Antibody mutations at the surface of a PepSY-like domain

Begin with a histidine, set on a loop between two strands, with a tyrosine two residues along. It marks our site on the target, a PepSY-like domain-containing protein from Bacteroidota.

The target sequence: MKNEITLILVVFSMSYTQAQDVFTSKVPSVILNNFNLKYPKAKDVEWEKKGTNYQVEFELGWNKDHEIWYTPTGKIVKHKEDISKNKLPDKVQNVIKTNFKNYRVHDVERTSSHSYVVYKLDLNSLLNTDWDLVLDESGKILSKTRD

The starting antibody Fv: VH: EVKLHQSGAELVNPGASVKISCKAPGYSDDFNLYEWVKQRPGHGLEWIGEIFTDFGAINYNEKFKDKATFTADTSSNTAYMQLSSLTSDDSAVYYCAKYGPTYWGQGTTVTVSS VL: DIELTQSPSSMYASLGERVTITCKASQDVGKQLNWFQQKPGKSPKTLIYHASKLEDGVPSRFSGSGSGQDYSLIISSLEFEDMGIYYCLQRYGSSHTFGGGTKLELK

Structure prediction before any mutation:
């Protein structure tokens, strides 16, 4: 039986289209309890199994998309969230101001884990190539790719 | 008892290369940070670098950027470090670590013969 | 590179004693500082991350504090199993660096 790869036999049926979707009733209760306590106003909540972890996608407020990965015991492994550009750390803002003077910051995604926090930014310019940047919270550029 | 499993000890000639593997238990492959650490006999810990498999970023300690090469196979939850142009100074125990949740490998002893 | 200076380099302490190990950075590391324990013949074990956050499964007698350049690991009541070498690591700089280690032995 081929598991998450092809959805061929997962569950006898619907697994063919998206293997990892999971009904809320199959999510461990410790995860559901932790999630519901922390995010009682979450909307458009969708769960998926990712290997041994569980991933949830949801919205808060004004189209602020969130993704959280939980261990089976209810610990958060990773959290991706859309944030406003004014929430970037000062050191990150200074790097942009210094090294990308004619760019505007567009679409900021914060990814936090136990051991790191990174910011993914779209930088747009009228005259130059647009960039996708990944920076840590100290302003170190980890990745820079053309859009 | 959850651990990263590293490949076994290596005894190699000077100038050779070795490739150390580090297998994680079945985590989501959307999120991985692996770090590599060197420990020579009688010495402390020395950071070699890190790989973020989520977005393909690699960050080497400058001292090791011509010595170490990181790769990963996300489908098998395995990270690799290749050490090239080995000398006696490269004889050490090499550890991998993965964060979220945090696990360390058991270490791989590399001995470069004289 | 950012240098980390651990103090003391070694020490003896009695069971039940409060132990403090310090780590001084050559510059501000923004609380991006972790603590590890290594027992003889074993891999390192993470105790504290981000200066003060306790890793899951680590006994609550361990704690971390500090900011800027000055950080401490505290064991509130030493137990036999706490013998080993303790290292700090800063993750602020482009290269991460470990401190030189503190060897903790029971009297």
């Amino acid at each position: 039986m081929k598991n998450e790869i092809t959805l061929i036999l997962v569950v006898f049926s619907m697994s063919y289209t998206q293997a990892q979707d999971v009904f809320t009733s199959k999510v461990p209760s410790v995860i559901l309890n932790n999630f519901n306590l922390k995010y009682p106003k979450a909307k458009d909540v969708e769960w998926e199994k990712k290997g041994t972890n569980y991933q949830v996608e949801f919205e808060l407020g004004w189209n602020k998309d969130h993704e959280i990965w939980y261990t089976p015991t209810g610990k958060i492994v990773k959290h991706k969230e859309d944030i406003s550009k004014n929430k970037l750390p000062d050191k990150v803002q200074n790097v942009i101001k210094t090294n990308f003077k004619n760019y505007r910051v567009h679409d900021v995604e914060r990814t936090s884990s136990h051991s790191y926090v990174v910011y993914k930014l779209d930088l747009n310019s009228l005259l130059n190539t647009d960039w996708d940047l990944v920076l840590d919270e100290s302003g170190k550029i980890l990745s820079k790719t053309r859009d | 008892e959850v651990k990263l499993h590293q490949s076994g000890a290596e005894l190699v000639n000077p100038g050779a290369s070795v490739k150390i593997s580090c297998k994680a238990p079945g985590y989501s492959d959307d999120f991985n940070l692996y770090e590599w650490v060197k420990q020579r006999p009688g010495h402390g810990l020395e950071w070699i670098g890190e790989i973020f498999t989520d977005f393909g970023a690699i960050n080497y300690n400058e001292k090791f950027k011509d010595k170490a090469t990181f790769t990963a196979d996300t489908s098998s939850n395995t990270a690799y470090m290749q050490l090239s142009s080995l000398t006696s100074d490269d004889s050490a125990v090499y550890y991998c670590a993965k964060y979220g949740p945090t696990y360390w490998g058991q270490g791989t002893t590399v001995t470069v013969s004289s | 590179d950012i240098e980390l200076t651990q103090s003391p380099s070694s020490m003896y302490a009695s069971l039940g004693e409060r132990v403090t190990i310090t780590c001084k950075a050559s510059q501000d590391v923004g609380k991006q500082l972790n603590w590890f324990q290594q027992k003889p013949g074993k891999s390192p074990k993470t105790l504290i991350y981000h200066a003060s956050k306790l890793e899951d499964g680590v006994p609550s007698r361990f704690s971390g504090s500090g900011s800027g350049q000055d950080y401490s690991l505290i064991i509130s009541s030493l137990e036999f199993e706490d013998m080993g070498i303790y290292y700090c690591l800063q993750r602020y700089g482009s290269s991460h660096t470990f401190g030189g280690g503190t060897k903790l032995e029971l009297k």

Every structure and outcome here comes from computation, with nothing measured at the bench. Antibody residues carry H: for heavy or L: for light, target residues have no prefix, and numbering is sequential along each chain.

At the start, L:Tyr49 and L:Glu55 meet our histidine, His114, while H:Phe31, H:Leu33 and H:Phe52 gather around Tyr116. CDR-L3 reaches a second loop, at Ser138 and Lys140. We build each variant on the best design so far, the incumbent, and compare the two.

1. For H:Asp30Thr + L:Tyr49Val, the predicted change in binding is a decrease. In CDR-H1, position 30 only grazes the target with either side chain. Framework position L:49 still rests against His114, but valine offers less surface than an aromatic ring. That may be the cost, though the pair is not separated.

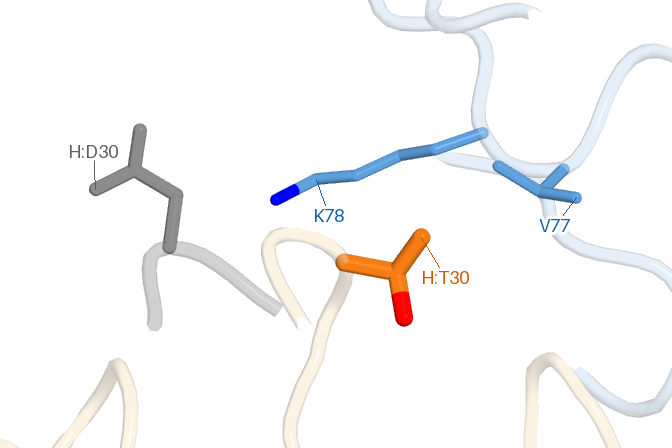
H:Asp30Thr near Val77 and Lys78, with the old binder laid onto the new pose, the old side chain gray, the new one orange and target residues blue. Each close-up shows one of several predicted models, with close polar atoms joined by dashes; the description keeps to bonds found in a majority of the models.

2. L:Glu55Tyr versus the incumbent: predicted to be far weaker. This CDR-L2 glutamate lies against His114 and hydrogen-bonds to it. With tyrosine, the complex cannot be placed reliably, so we have no new contacts to read. A compact carboxylate probably suits the histidine better than a bulky phenol.

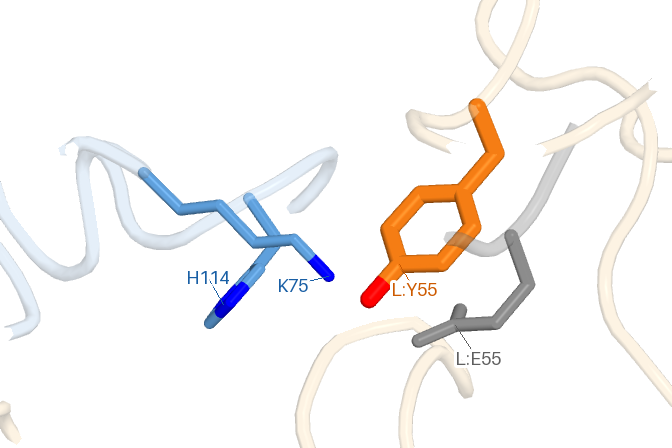
L:Glu55Tyr, shown with Lys75 and His114.

3. Introduced together, H:Tyr99Leu + L:Gln32Phe + L:Ser94Tyr improve predicted binding, and this variant becomes the incumbent. In CDR-L1, a glutamine that skimmed Glu137 gives way to a ring lying against Glu137 and Ser138. In CDR-L3, where serine hardly reached Lys140, tyrosine packs against it and hydrogen-bonds to the Ile141 backbone. CDR-H3 position 99 moves from Ser115 to His114. The pose shifts too, and L:Arg91 trades its bond to Ser115 for a backbone hydrogen bond with Lys140. Fuller coverage of the second loop is a plausible explanation.

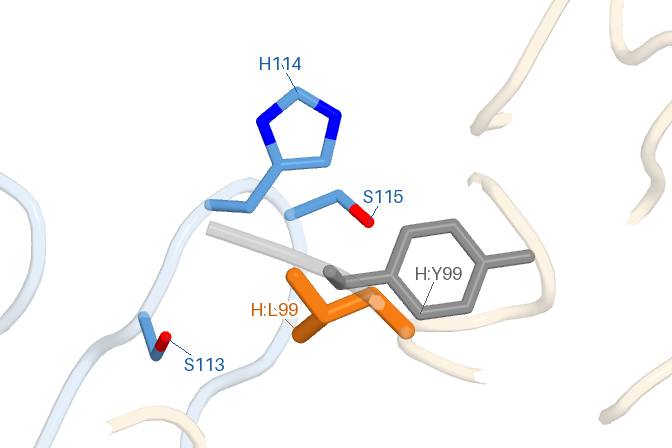
H:Tyr99Leu beside Ser113, His114 and Ser115.

4. With L:Gly30Val + L:Tyr94Trp, the modelled interaction is severely undermined. The CDR-L1 glycine only brushed Lys91, whereas the tyrosine engaged Lys140 and Ile141. No trustworthy pose emerges for the variant. Tryptophan is larger and lacks the hydroxyl, and valine restricts a backbone that glycine leaves flexible, so either could be responsible.

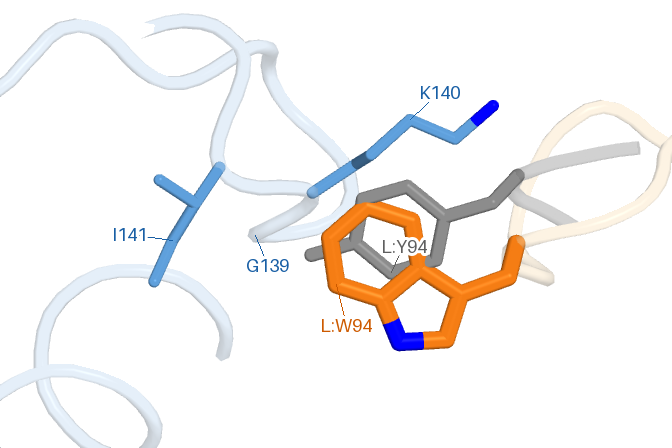
L:Tyr94Trp with Gly139, Lys140 and Ile141.

5. Between the incumbent and H:Phe52Leu + L:Phe32Glu + L:Tyr94Ser, the better predicted binder is the incumbent, by far. In CDR-H2, leucine only skims Tyr116 and Leu142, where phenylalanine sat snugly. L:Glu32 puts a negative charge beside Glu137, and L:Ser94 makes a backbone hydrogen bond to Lys140 but gives up the ring's contacts. New salt bridges to Lys78 and Lys140 apparently cannot offset the lost packing and likely repulsion.

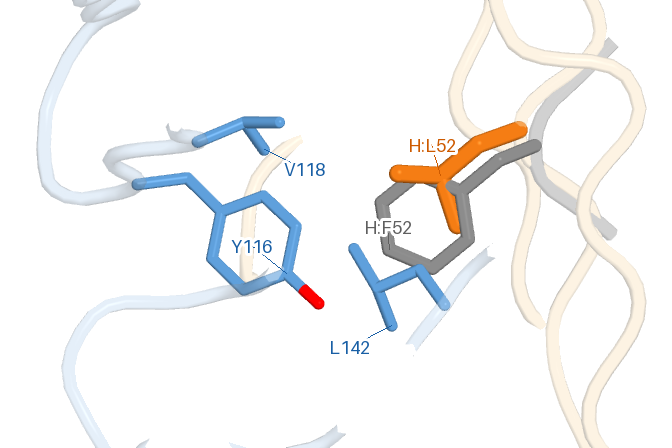
H:Phe52Leu among Tyr116, Val118 and Leu142.

6. For H:Gly100Tyr + L:Asp56Tyr, the computed change in binding is essentially none, so the incumbent stays. The pose shifts, and the new CDR-H3 ring covers His114 and Tyr116, where glycine made scant contact. Meanwhile CDR-L2 loses its salt bridge to Lys75. A gain and a loss may cancel, or both may be small.

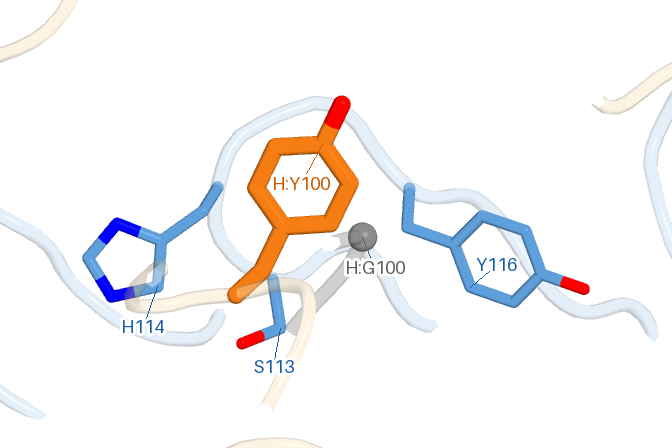
H:Gly100Tyr near Ser113, His114 and Tyr116, with the old binder overlaid on the new pose.

7. H:Leu99Tyr versus the incumbent: predicted to be about equivalent, and leucine stays. Both side chains lean on His114, and H:Asp29 picks up a backbone hydrogen bond to Lys78. Notice that this undoes one part of variant 3, suggesting that the gain there came from one or both light-chain mutations.

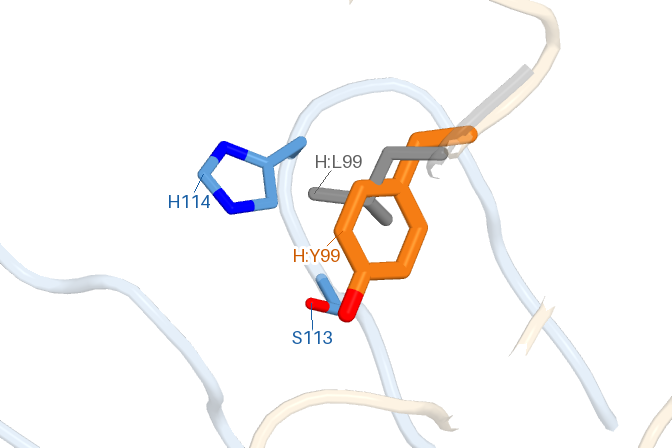
H:Leu99Tyr next to Ser113 and His114.

8. Introduced into this binder, H:Thr53Glu + L:Phe32Tyr + L:His96Asn are a setback for predicted binding. The mutated sites explain little: H:53 has no stable target contact either way, L:32 still covers Glu137 and Ser138, and L:96 still hydrogen-bonds to Lys140. Elsewhere, H:Asp54 gains a salt bridge to Lys78, but the hydrogen bonds from L:Arg91 to Lys140 and L:Tyr94 to Ile141 disappear. Perhaps CDR-L3 sits less well.

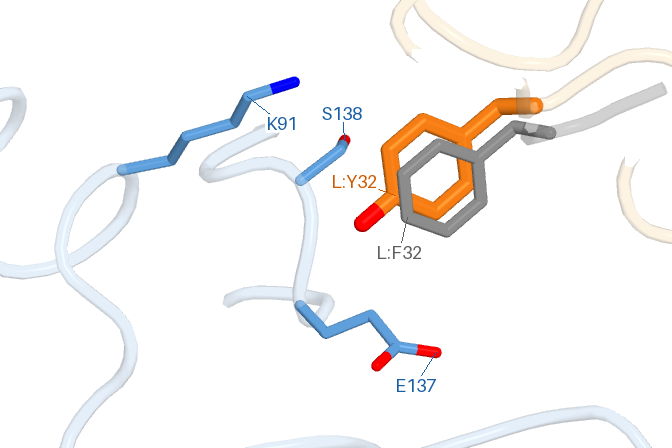
L:Phe32Tyr with Lys91, Glu137 and Ser138.

9. Through L:Gly93Arg, the modelled interaction is reinforced, giving us a new incumbent. This CDR-L3 glycine made a backbone hydrogen bond to Lys140; arginine bonds to Ser138 instead. Its neighbour L:Tyr94 gains contact with Leu142 and loses its bond to Ile141. Here we can credit one mutation, probably because a long hydrogen-bond donor suits the oxygens of this loop.

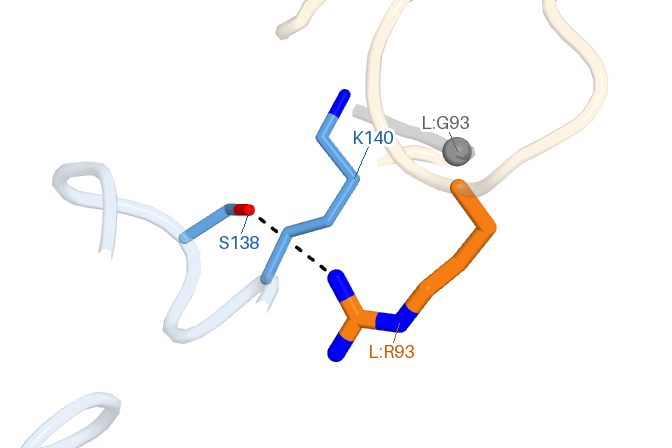
L:Gly93Arg beside Ser138 and Lys140.

10. Of the incumbent and H:Asp30Glu + H:Phe31Leu, the better predicted binder is the variant, and we carry both mutations forward. Glutamate, one carbon longer, settles against Val77, which aspartate only approached. Leucine keeps the phenylalanine's contacts with Thr111 and Ser113, leaves Ser112, Tyr116 and Val118, and adds Lys78. H:Phe55 now reaches Lys120, although L:Arg91 comes near the like charge of Lys140. CDR-H1 may fit better, but the credit belongs to the pair.

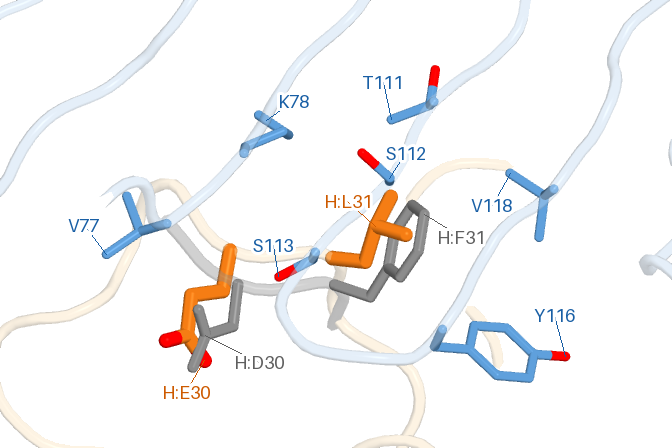
H:Asp30Glu + H:Phe31Leu with target residues including Val77, Lys78, Thr111, Ser113 and Tyr116.

11. For H:Asp29Tyr + H:Thr102Gln, predicted binding shows no real change, and neither is kept. In CDR-H1, tyrosine replaces a hydrogen bond to Asn53 with packing on Lys50 and Asn53, while retaining Trp69 and Lys78. In CDR-H3, either residue touches His114. Elsewhere the heavy chain gains contacts as CDR-L3 loses backbone hydrogen bonds, possibly an even trade.

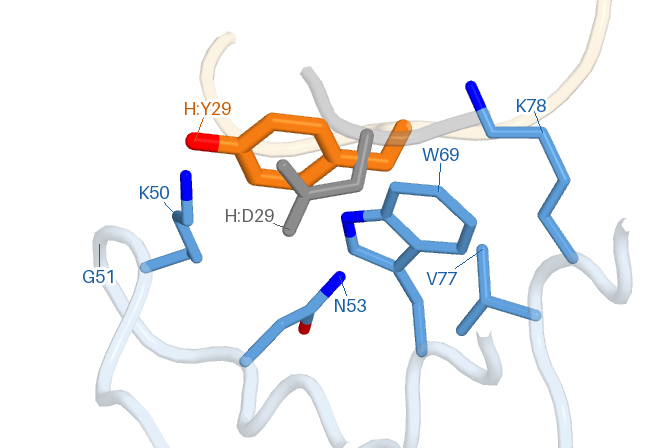
H:Asp29Tyr with target residues including Lys50, Asn53, Trp69 and Lys78.

12. H:Glu30Trp + L:Tyr94Glu + L:His96Asp versus the incumbent: predicted to be far weaker. Tryptophan keeps the Val77 contact, and L:Asp96 turns a hydrogen bond with Lys140 into a salt bridge. H:Glu50 pairs with that lysine too. Yet L:Glu94 scarcely reaches it, and L:Arg91 and L:Arg93 lose hydrogen bonds to the loop. Complementary charge seems a poor substitute for close fit here, though the bulky tryptophan may also contribute.

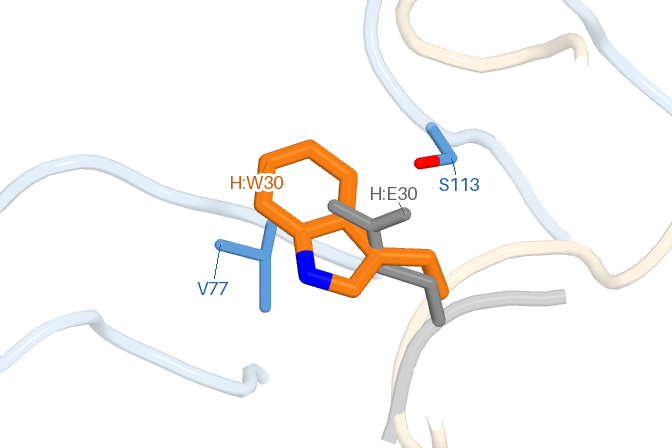
H:Glu30Trp near Val77 and Ser113.

13. Introduced into the light chain, L:His50Gly + L:Arg91Val + L:Tyr92Thr are a major setback for predicted binding. The CDR-L2 histidine was peripheral, but L:Arg91 and L:Tyr92 made backbone hydrogen bonds to Lys140 and Ser138, respectively. None of the replacements holds a stable contact, and L:Arg93 lets go of Ser138. The larger side chains may help position the CDR-L3 backbone; removing the like charge near Lys140 does not rescue the variant.

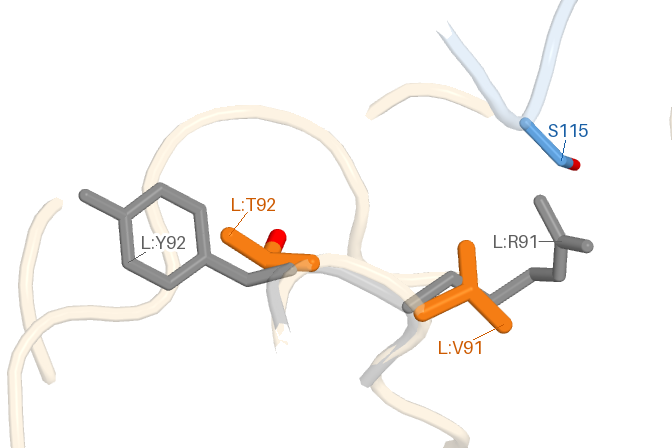
L:Arg91Val + L:Tyr92Thr with Ser115, the old binder superimposed on the new pose.

14. With H:Tyr27Gly + H:Leu31Val + L:Phe32Ile, the modelled interaction is undermined. H:27 stays marginal, while H:Val31 touches Tyr116 in place of Lys78, Thr111 and Ser113. L:Ile32 merely grazes Ser138, where phenylalanine covered Lys91, Glu137 and Ser138. Hydrogen bonds to Asn53 and Ser138 also go. All three side chains shrink, so looser packing is a reasonable inference.

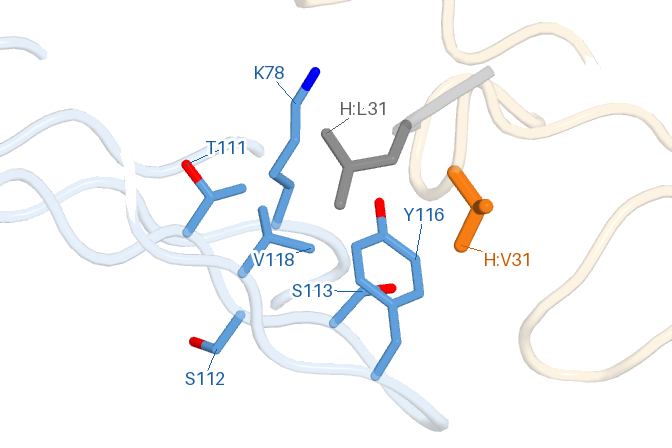
H:Leu31Val with target residues including Lys78, Thr111, Ser113 and Tyr116.

Our best design is therefore variant 10, predicted to bind far better than the start, with a confidently modelled interface. It carries H:Asp30Glu + H:Phe31Leu + H:Tyr99Leu + L:Gln32Phe + L:Gly93Arg + L:Ser94Tyr.

Its sequence: VH: EVKLHQSGAELVNPGASVKISCKAPGYSDELNLYEWVKQRPGHGLEWIGEIFTDFGAINYNEKFKDKATFTADTSSNTAYMQLSSLTSDDSAVYYCAKLGPTYWGQGTTVTVSS VL: DIELTQSPSSMYASLGERVTITCKASQDVGKFLNWFQQKPGKSPKTLIYHASKLEDGVPSRFSGSGSGQDYSLIISSLEFEDMGIYYCLQRYRYSHTFGGGTKLELK

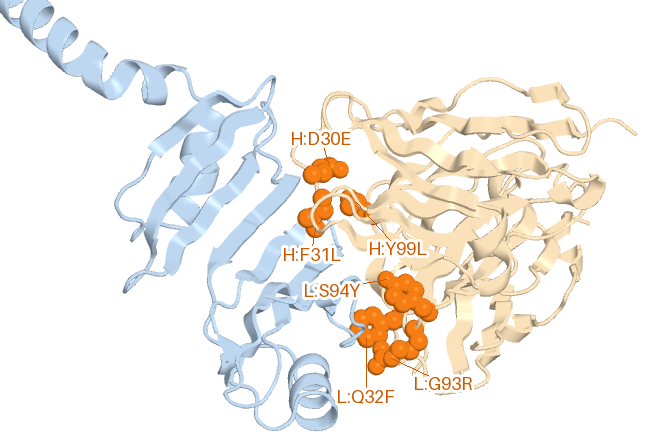
The final complex, with the target pale blue, the binder pale orange and side chains that differ from the start as orange spheres.

So what does this target want? The clearest preferences come from single mutations: the predictions favor glutamate at L:55, hydrogen-bonded to His114, and arginine at L:93, hydrogen-bonded to Ser138.

With less certainty, since these positions changed in groups, they favor aromatic cover from Glu137 to Lys140, supplied by L:Phe32, L:Tyr92 and L:Tyr94, with L:Arg91 and L:His96 bonding to Lys140. On the heavy chain, they favor H:Phe52 against Tyr116, Val118 and Leu142, and H:Glu30 with H:Leu31 near Val77 and Lys78. H:99 accepts leucine or tyrosine.

The predictions argue against tyrosine at L:55 and, more tentatively, against an acid facing Glu137, smaller replacements for the rings at H:52, L:32, L:49 and L:92, and tryptophan, serine or glutamate at L:94. They also disfavor extra salt bridges that come at the expense of packing and hydrogen bonds around Ser138 and Lys140.